# Mutating a nanobody against a Stenotrophomonas antitoxin domain

The target is the antitoxin Xre/MbcA/ParS toxin-binding domain-containing protein from Stenotrophomonas.

Target sequence: MTNLEELRGPAFRAFVGLARAWKLTDSEQLLLLGCPSGADFSHWKEGDLATLGVDAITRISLLLGIYSALHAIFTDPDQADTWLRRTHANGELAGGRALDLMVCNGLPGVRQVHGQLRCLVI

Starting nanobody, numbered sequentially along the chain: QVQLVESGGGLVQPGGSLRLSCAASRSVSSLLYVGWYRQAPGKERESVASHLILLPPKYADSVKGRFTISRDNAKNTVYLQMNSLKPEDTAVYYCTTKEDLGTPQSWGQGTQVTVSS

Backbone model:
Amino acid sequence: MTNLEELRGPAFRAFVGLARAWKLTDSEQLLLLGCPSGADFSHWKEGDLATLGVDAITRISLLLGIYSALHAIFTDPDQADTWLRRTHANGELAGGRALDLMVCNGLPGVRQVHGQLRCLVI
Amino acid sequence: QVQLVESGGGLVQPGGSLRLSCAASRSVSSLLYVGWYRQAPGKERESVASHLILLPPKYADSVKGRFTISRDNAKNTVYLQMNSLKPEDTAVYYCTTKEDLGTPQSWGQGTQVTVSS
């Protein structure tokens, strides 16, 4: 990862792929990207990525790590892609959905889910 | 649909090196996921190396430190550099990519690597 400008295109395309795989709403997408303005998000979707900065790219990198870990844990892609929305009545994920932790707690929430899943994958 | 063509396989002595190439029908810089798998006779296809954009490459334990996956944007090619080859590395090697994270992998035709005295 040596040139941030070269990574903007691939990073946002990867995020669009995650949003599709995880069936994220627009609201969930904005929150996971660090609450960019609606105008910035609209420009990004149209291919104008000038305002896609280090914070959003860092978040996308962590989200890709979560995706990778889930697909290492689950052989069934449907199980991997739906895991974030499952309600967990017990366990370390606060008795709720991992997606809610990620969306509501900002970058720390994303890092928490990322860390927990990375510990399950060797 | 992305088409992939592998090349660079062949016969090599133990301890030798080979560099596999994978030409893609789309720009290599635009591929989110690239990987190399191998299949030995009578065995299932297994992941050898992969690279999901923004993340470090991943390698099977059996090849860590010996194999390196890379991309060359100027040549529109994905490489697998294989060093310190062992007879156990004998297999057909396949290049793979995902067009979208939610879709099945696309595969090349494969290239044979044989490590033998």

All structures and effects described here are computed predictions, and none has been checked by experiment.

## Tryptophan in place of Leu101

Should the binder carry tryptophan in place of Leu101, its predicted affinity will fall sharply. In the reference, the best design so far, this CDR3 leucine rests against the target's Gly17, Leu18 and Tyr67, and its backbone hydrogen-bonds to Tyr67. The mutant has no reliable placement on the target, perhaps because the indole ring is too bulky here.

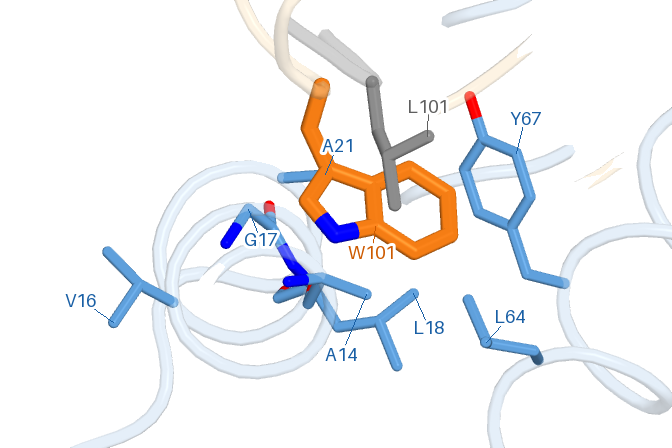
Tryptophan (orange) in place of Leu101 (gray), laid onto the reference's pose, with target residues including Gly17, Leu18 and Tyr67 in blue. The close-ups each come from a single predicted structure, whose polar contacts are dashed; the text counts only contacts that most of the models share.

## Methionine in place of Leu52, phenylalanine in place of Leu55

The mutant with methionine in place of Leu52 and phenylalanine in place of Leu55 shows much poorer predicted binding. Both CDR2 leucines touch the target's Leu64, and Leu55 also covers Gly65. The replacements are hydrophobic too, yet no dependable binding geometry emerges. Shape may matter, though either mutation could be responsible.

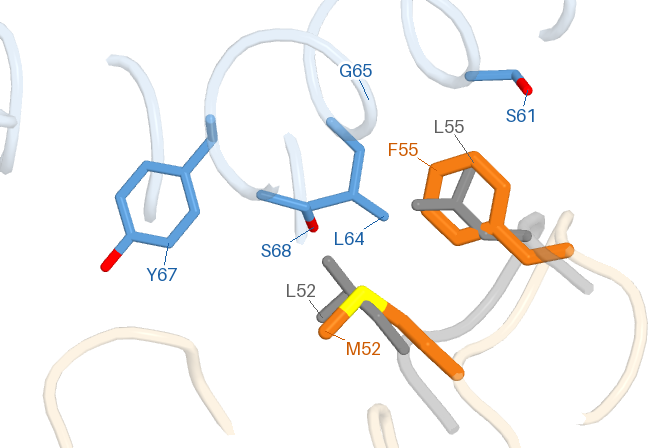
Methionine at 52 and phenylalanine at 55, with the target's Leu64, Gly65 and Ser68.

## Leucine in place of Asp100

Leucine in place of Asp100 weakens predicted binding. The CDR3 aspartate forms a salt bridge with the target's Arg20, whereas leucine only grazes Arg13 and Arg20. The likely cost is trading a complementary charge for very little packing.

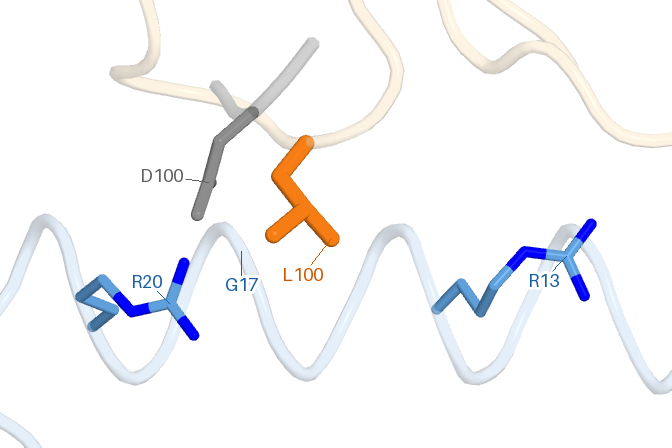
Leucine at 100, with the target's Arg13, Gly17 and Arg20.

## Phenylalanine in place of Leu55, histidine in place of Lys58

With phenylalanine in place of Leu55 and histidine in place of Lys58, the mutant is expected to bind far more weakly than the reference. Its position on the target becomes uncertain. Histidine is shorter than lysine and may miss the hydrogen bond that Lys58, in CDR2, makes to the target's Ser68. However, phenylalanine at 55 recurs here and could account for the loss.

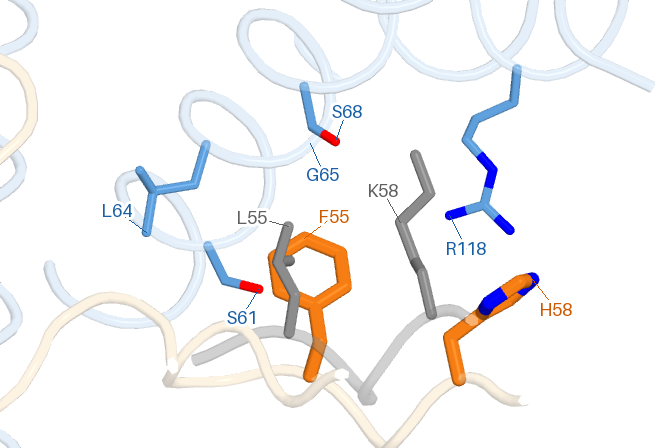
Phenylalanine at 55 and histidine at 58, with the target's Leu64, Gly65 and Ser68.

## Tyrosines in place of Leu32 and Leu54

Swapping in tyrosines in place of Leu32 and Leu54 is predicted to leave a much weaker binder. Leu32, in CDR1, lies against the target's Pro10, Arg13 and Ala14. Leu54, in CDR2, nestles among the target's Leu7, Ala11, Ile60, Ser61 and Leu64. No credible complex is found for the mutant, possibly because one or both rings crowd the surface.

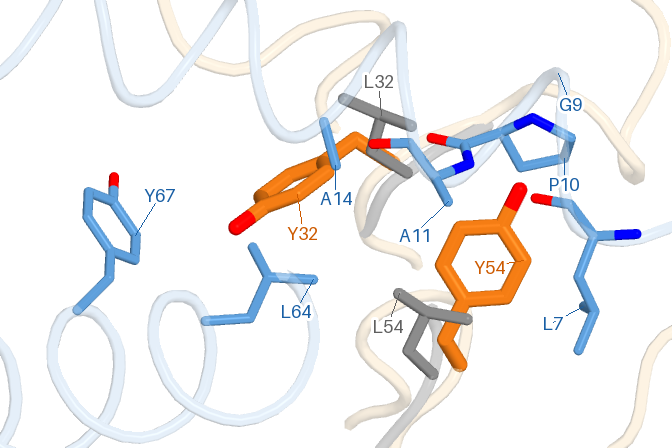
Tyrosines at 32 and 54, laid onto the reference's pose, with the target's Leu7, Pro10, Ala11, Ala14 and Leu64.

## Glutamate in place of Leu101

Should the binder carry glutamate in place of Leu101, its computed affinity will drop steeply. The leucine's fit against the target's Gly17, Leu18 and Tyr67 gives way to an unresolved arrangement. Burying a carboxylate without a compensating partner is costly, which probably makes this largely nonpolar patch unsuitable for it.

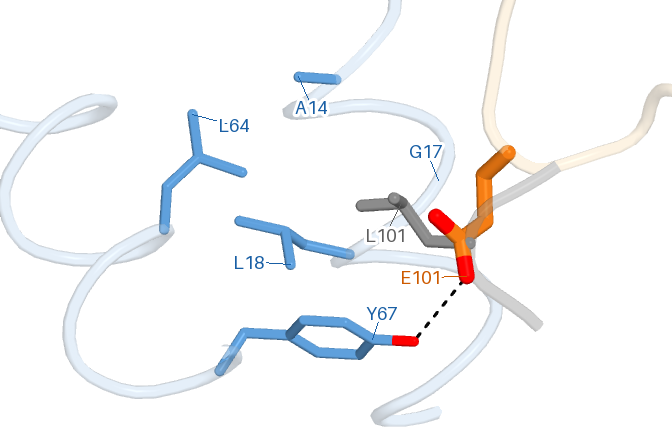
Glutamate at 101, with the target's Gly17, Leu18 and Tyr67.

## Serine in place of Leu54, tryptophan in place of Leu101

The mutant with serine in place of Leu54 and tryptophan in place of Leu101 shows far poorer modelled binding. Both hydrophobic anchors change, and the binder cannot be placed with confidence. Tryptophan alone already causes a large predicted loss, so this says little about serine.

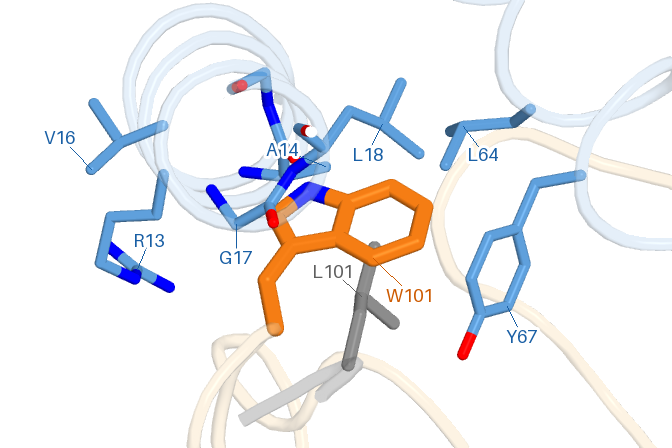
Tryptophan at 101, laid onto the reference's pose, with the target's Ala14, Gly17, Leu18 and Tyr67.

## Phenylalanine in place of Leu52, arginine in place of Gly102

Together, phenylalanine in place of Leu52 and arginine in place of Gly102 have little effect on predicted binding. Phenylalanine keeps the contact with the target's Leu64, although the binder's Leu54 loses its own. In CDR3, where glycine has no consistent contact, arginine brings a positive charge near the target's Arg20. Both mutations may be tolerated, or their effects may cancel, and neither is kept.

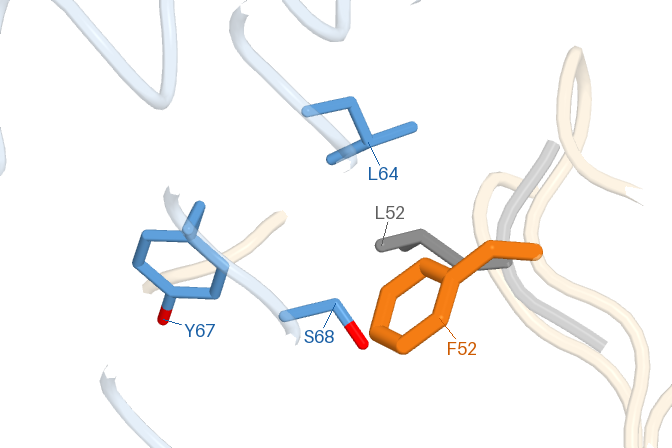
Phenylalanine at 52, with the target's Leu64, Tyr67 and Ser68.

## Glutamine in place of Leu54, threonine in place of Leu55

With glutamine in place of Leu54 and threonine in place of Leu55, the mutant is expected to bind much more weakly than the reference. Both leucines help cover the target's Leu64, and without them no trustworthy pose appears. Polar side chains probably shield this surface poorly, though their separate effects are unknown.

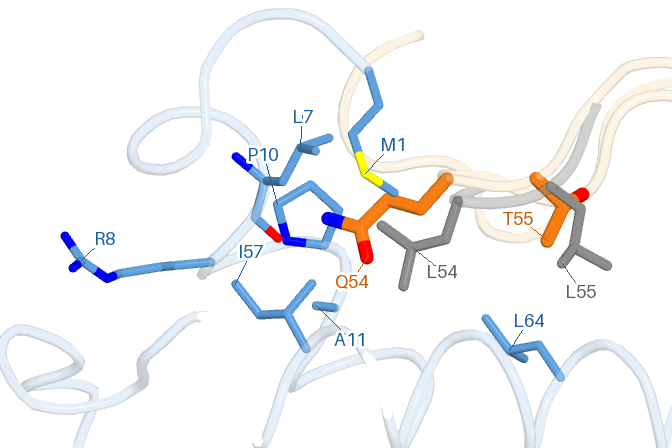
Glutamine at 54 and threonine at 55, laid onto the reference's pose, with the target's Leu7, Ala11 and Leu64.

## Proline in place of Leu54

Swapping in proline in place of Leu54 should leave a far weaker binder, according to the prediction. The leucine's broad contact gives way to an ill-defined complex. Proline is nonpolar, but it has little reach and restricts the backbone, so it may leave the site unfilled or distort CDR2.

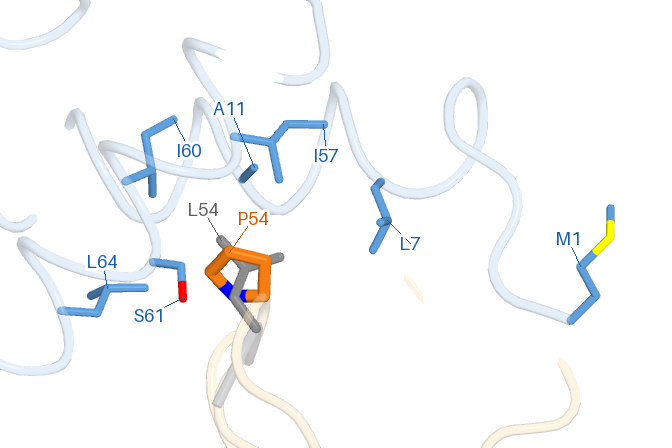
Proline at 54, with the target's Leu7, Ala11, Ile60, Ser61 and Leu64.

## Methionine in place of Leu32

Should the binder carry methionine in place of Leu32, its predicted affinity will hold roughly steady. Methionine still meets the target's Arg13 and Ala14 but lets go of Pro10, while the binder's Leu54 loses touch with Ile60 and Ser61. Position 32 seems to accept a flexible side chain, but with no clear gain, leucine stays.

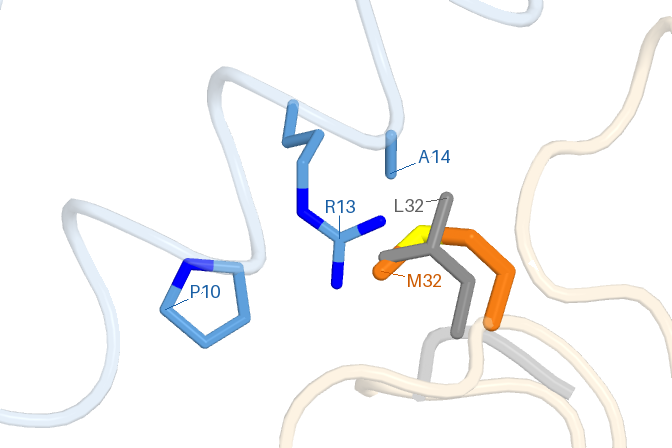
Methionine at 32, with the target's Pro10, Arg13 and Ala14.

## Serine in place of Leu54

The mutant with only serine in place of Leu54 shows much poorer predicted binding, and its docking is uncertain. Serine is small and polar, so it probably cannot fill the space between the target's Leu7, Ala11 and Leu64. Together with proline, it suggests that this position needs substantial nonpolar volume.

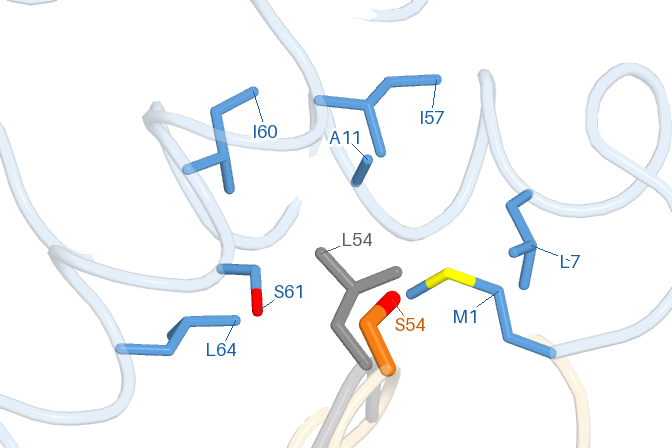
Serine at 54, laid onto the reference's pose, with the target's Leu7, Ala11, Ile60 and Leu64.

## Valine in place of Leu101

Valine in place of Leu101 greatly improves predicted binding, and this mutant becomes the reference. Valine retains the contacts with the target's Gly17, Leu18 and Tyr67, though the backbone hydrogen bond disappears. The binder's Leu32 also eases away from the target's Ala14, and its Asp100 loses the salt bridge to Arg20. These contacts do not explain the gain. A compact hydrophobe may simply sit better here, which would fit the results for tryptophan and glutamate.

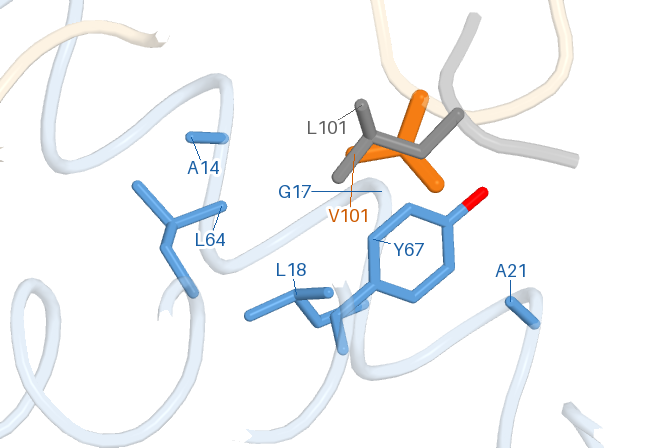
Valine at 101, with the target's Gly17, Leu18 and Tyr67.

## Isoleucine in place of Leu52

With isoleucine in place of Leu52, the mutant is expected to bind about as well as the new reference. Leucine sits against the target's Leu64, whereas isoleucine only skims Leu64 and Ser68. Close packing at 52 therefore seems to contribute little. The reference keeps leucine.

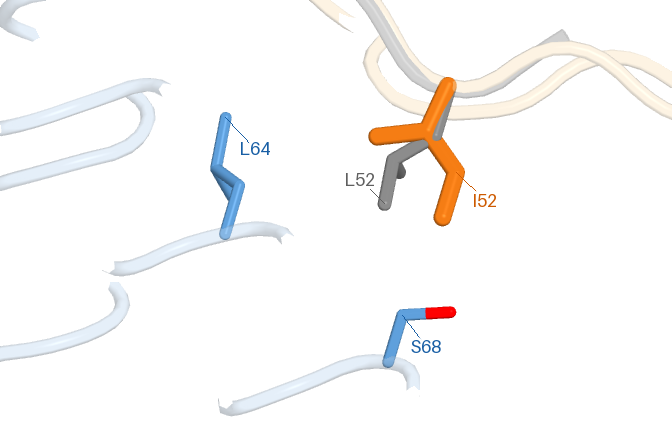
Isoleucine at 52, with the target's Leu64 and Ser68.

## Tyrosine in place of Leu52, lysine in place of Leu54

Swapping in tyrosine in place of Leu52 and lysine in place of Leu54 is predicted to leave a much weaker binder. Neither leucine's contact with the target's Leu64 can be traced in the mutant, whose pose is unreliable. A charge in the nonpolar site around position 54 is the likelier culprit, given that position's sensitivity, but tyrosine may contribute.

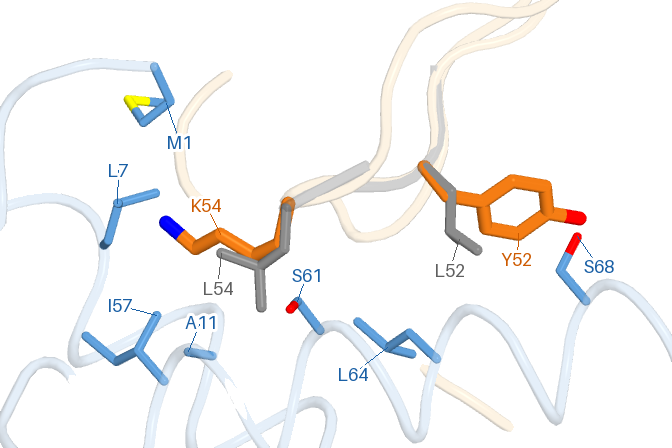
Tyrosine at 52 and lysine at 54, laid onto the reference's pose, with the target's Ala11, Ser61, Leu64 and Ser68.

## Isoleucine in place of Ser30, phenylalanine in place of Leu55

Should the binder carry isoleucine in place of Ser30 and phenylalanine in place of Leu55, its computed affinity will fall a long way. In CDR1, position 30 exchanges a backbone hydrogen bond to the target's Arg13 for packing against it. Phenylalanine keeps leucine's current contacts with the target's Ser61 and Leu64 and adds Gly65. Meanwhile, the binder's Leu32 gains contact with Leu64 and its Leu54 loses it. The lost hydrogen bond or a crowded CDR2 could be responsible. Every mutant with phenylalanine at 55 fares badly, but none tests it alone.

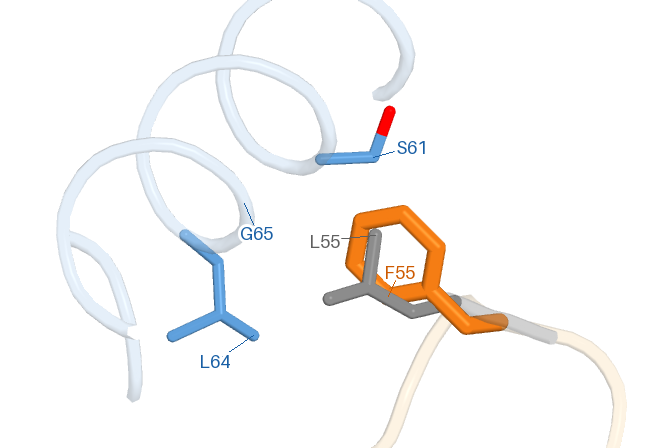
Phenylalanine at 55, with the target's Ser61, Leu64 and Gly65.

## Glutamine in place of Leu32

The mutant with glutamine in place of Leu32 shows better predicted binding and becomes the reference, with Val101 retained. By now the leucine only brushes the target's Ala14 and Leu64. Glutamine lies against Arg13 and Ala14 and hydrogen-bonds to the backbone of Pro10, which probably anchors CDR1 more precisely.

Elsewhere, the binder's Lys98, in CDR3, regains a hydrogen bond to the target's Tyr67. Its Val101 picks up Ala14 and Leu64 while leaving Gly17, and its Leu54 leaves Leu7. Some of the benefit may come from this resettling.

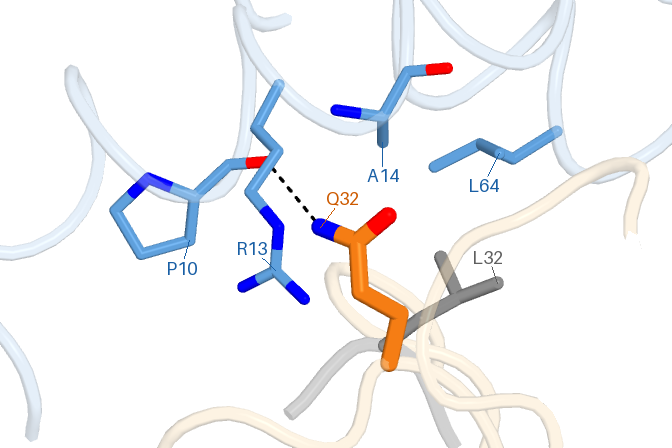
Glutamine at 32, with the target's Pro10, Arg13, Ala14 and Leu64.

## Aspartate in place of Ser30, valine in place of Ile53

Together, aspartate in place of Ser30 and valine in place of Ile53 improve predicted binding, and both are kept. Position 30 preserves its backbone hydrogen bond to the target's Arg13, and the added negative charge may suit that neighbor, although no salt bridge appears between them. In CDR2, isoleucine presses against the target's Pro10, whereas valine makes only light contact with Pro10, Ala14 and Leu64. The binder's Val101 recovers its contact with Gly17. Neither mutation can be credited separately.

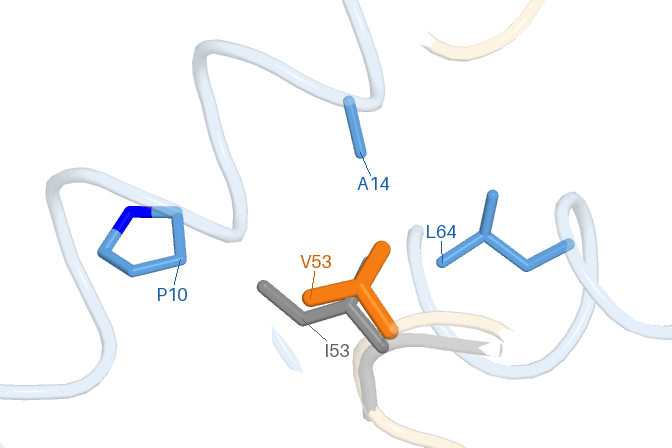
Valine at 53, with the target's Pro10, Ala14 and Leu64.

## What this target wants from a binder

The best design carries Asp30, Gln32, Val53 and Val101. It has a confidently modelled interface and is predicted to bind far better than the starting nanobody.

Final sequence: QVQLVESGGGLVQPGGSLRLSCAASRSVSDLQYVGWYRQAPGKERESVASHLVLLPPKYADSVKGRFTISRDNAKNTVYLQMNSLKPEDTAVYYCTTKEDVGTPQSWGQGTQVTVSS

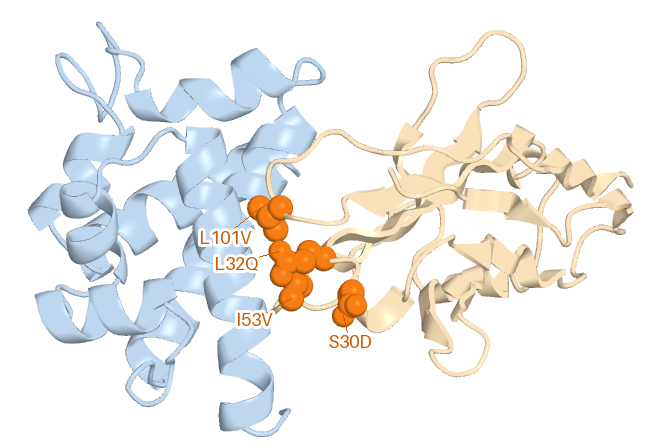
The final complex, with the target in pale blue, the binder in pale orange and the side chains that differ from the start as orange spheres.

The predictions favor aliphatic side chains of modest size against the target's helices. The binder's Val101 contacts Ala14, Gly17, Leu18, Leu64 and Tyr67, and its Leu54 meets Ala11, Ser61 and Leu64. Leu55 and the more forgiving Leu52 add cover over the target's Leu64.

Around this core, they favor polar partners. The binder's Gln32 hydrogen-bonds to the backbone of the target's Pro10, Lys58 to Ser68, and both Lys98 and the backbone of Gly102 to Tyr67. The target's Arg13 engages the backbones of the binder's Asp30 and Glu99 and now forms the salt bridge with Asp100, so an acidic residue at 100 appears worth keeping.

The predictions argue against a bulky ring or an acidic side chain at binder position 101, serine or proline at 54, and leucine at 100. Other replacements for Leu54, and phenylalanine at 55, also look best avoided, though that evidence comes only from paired mutations.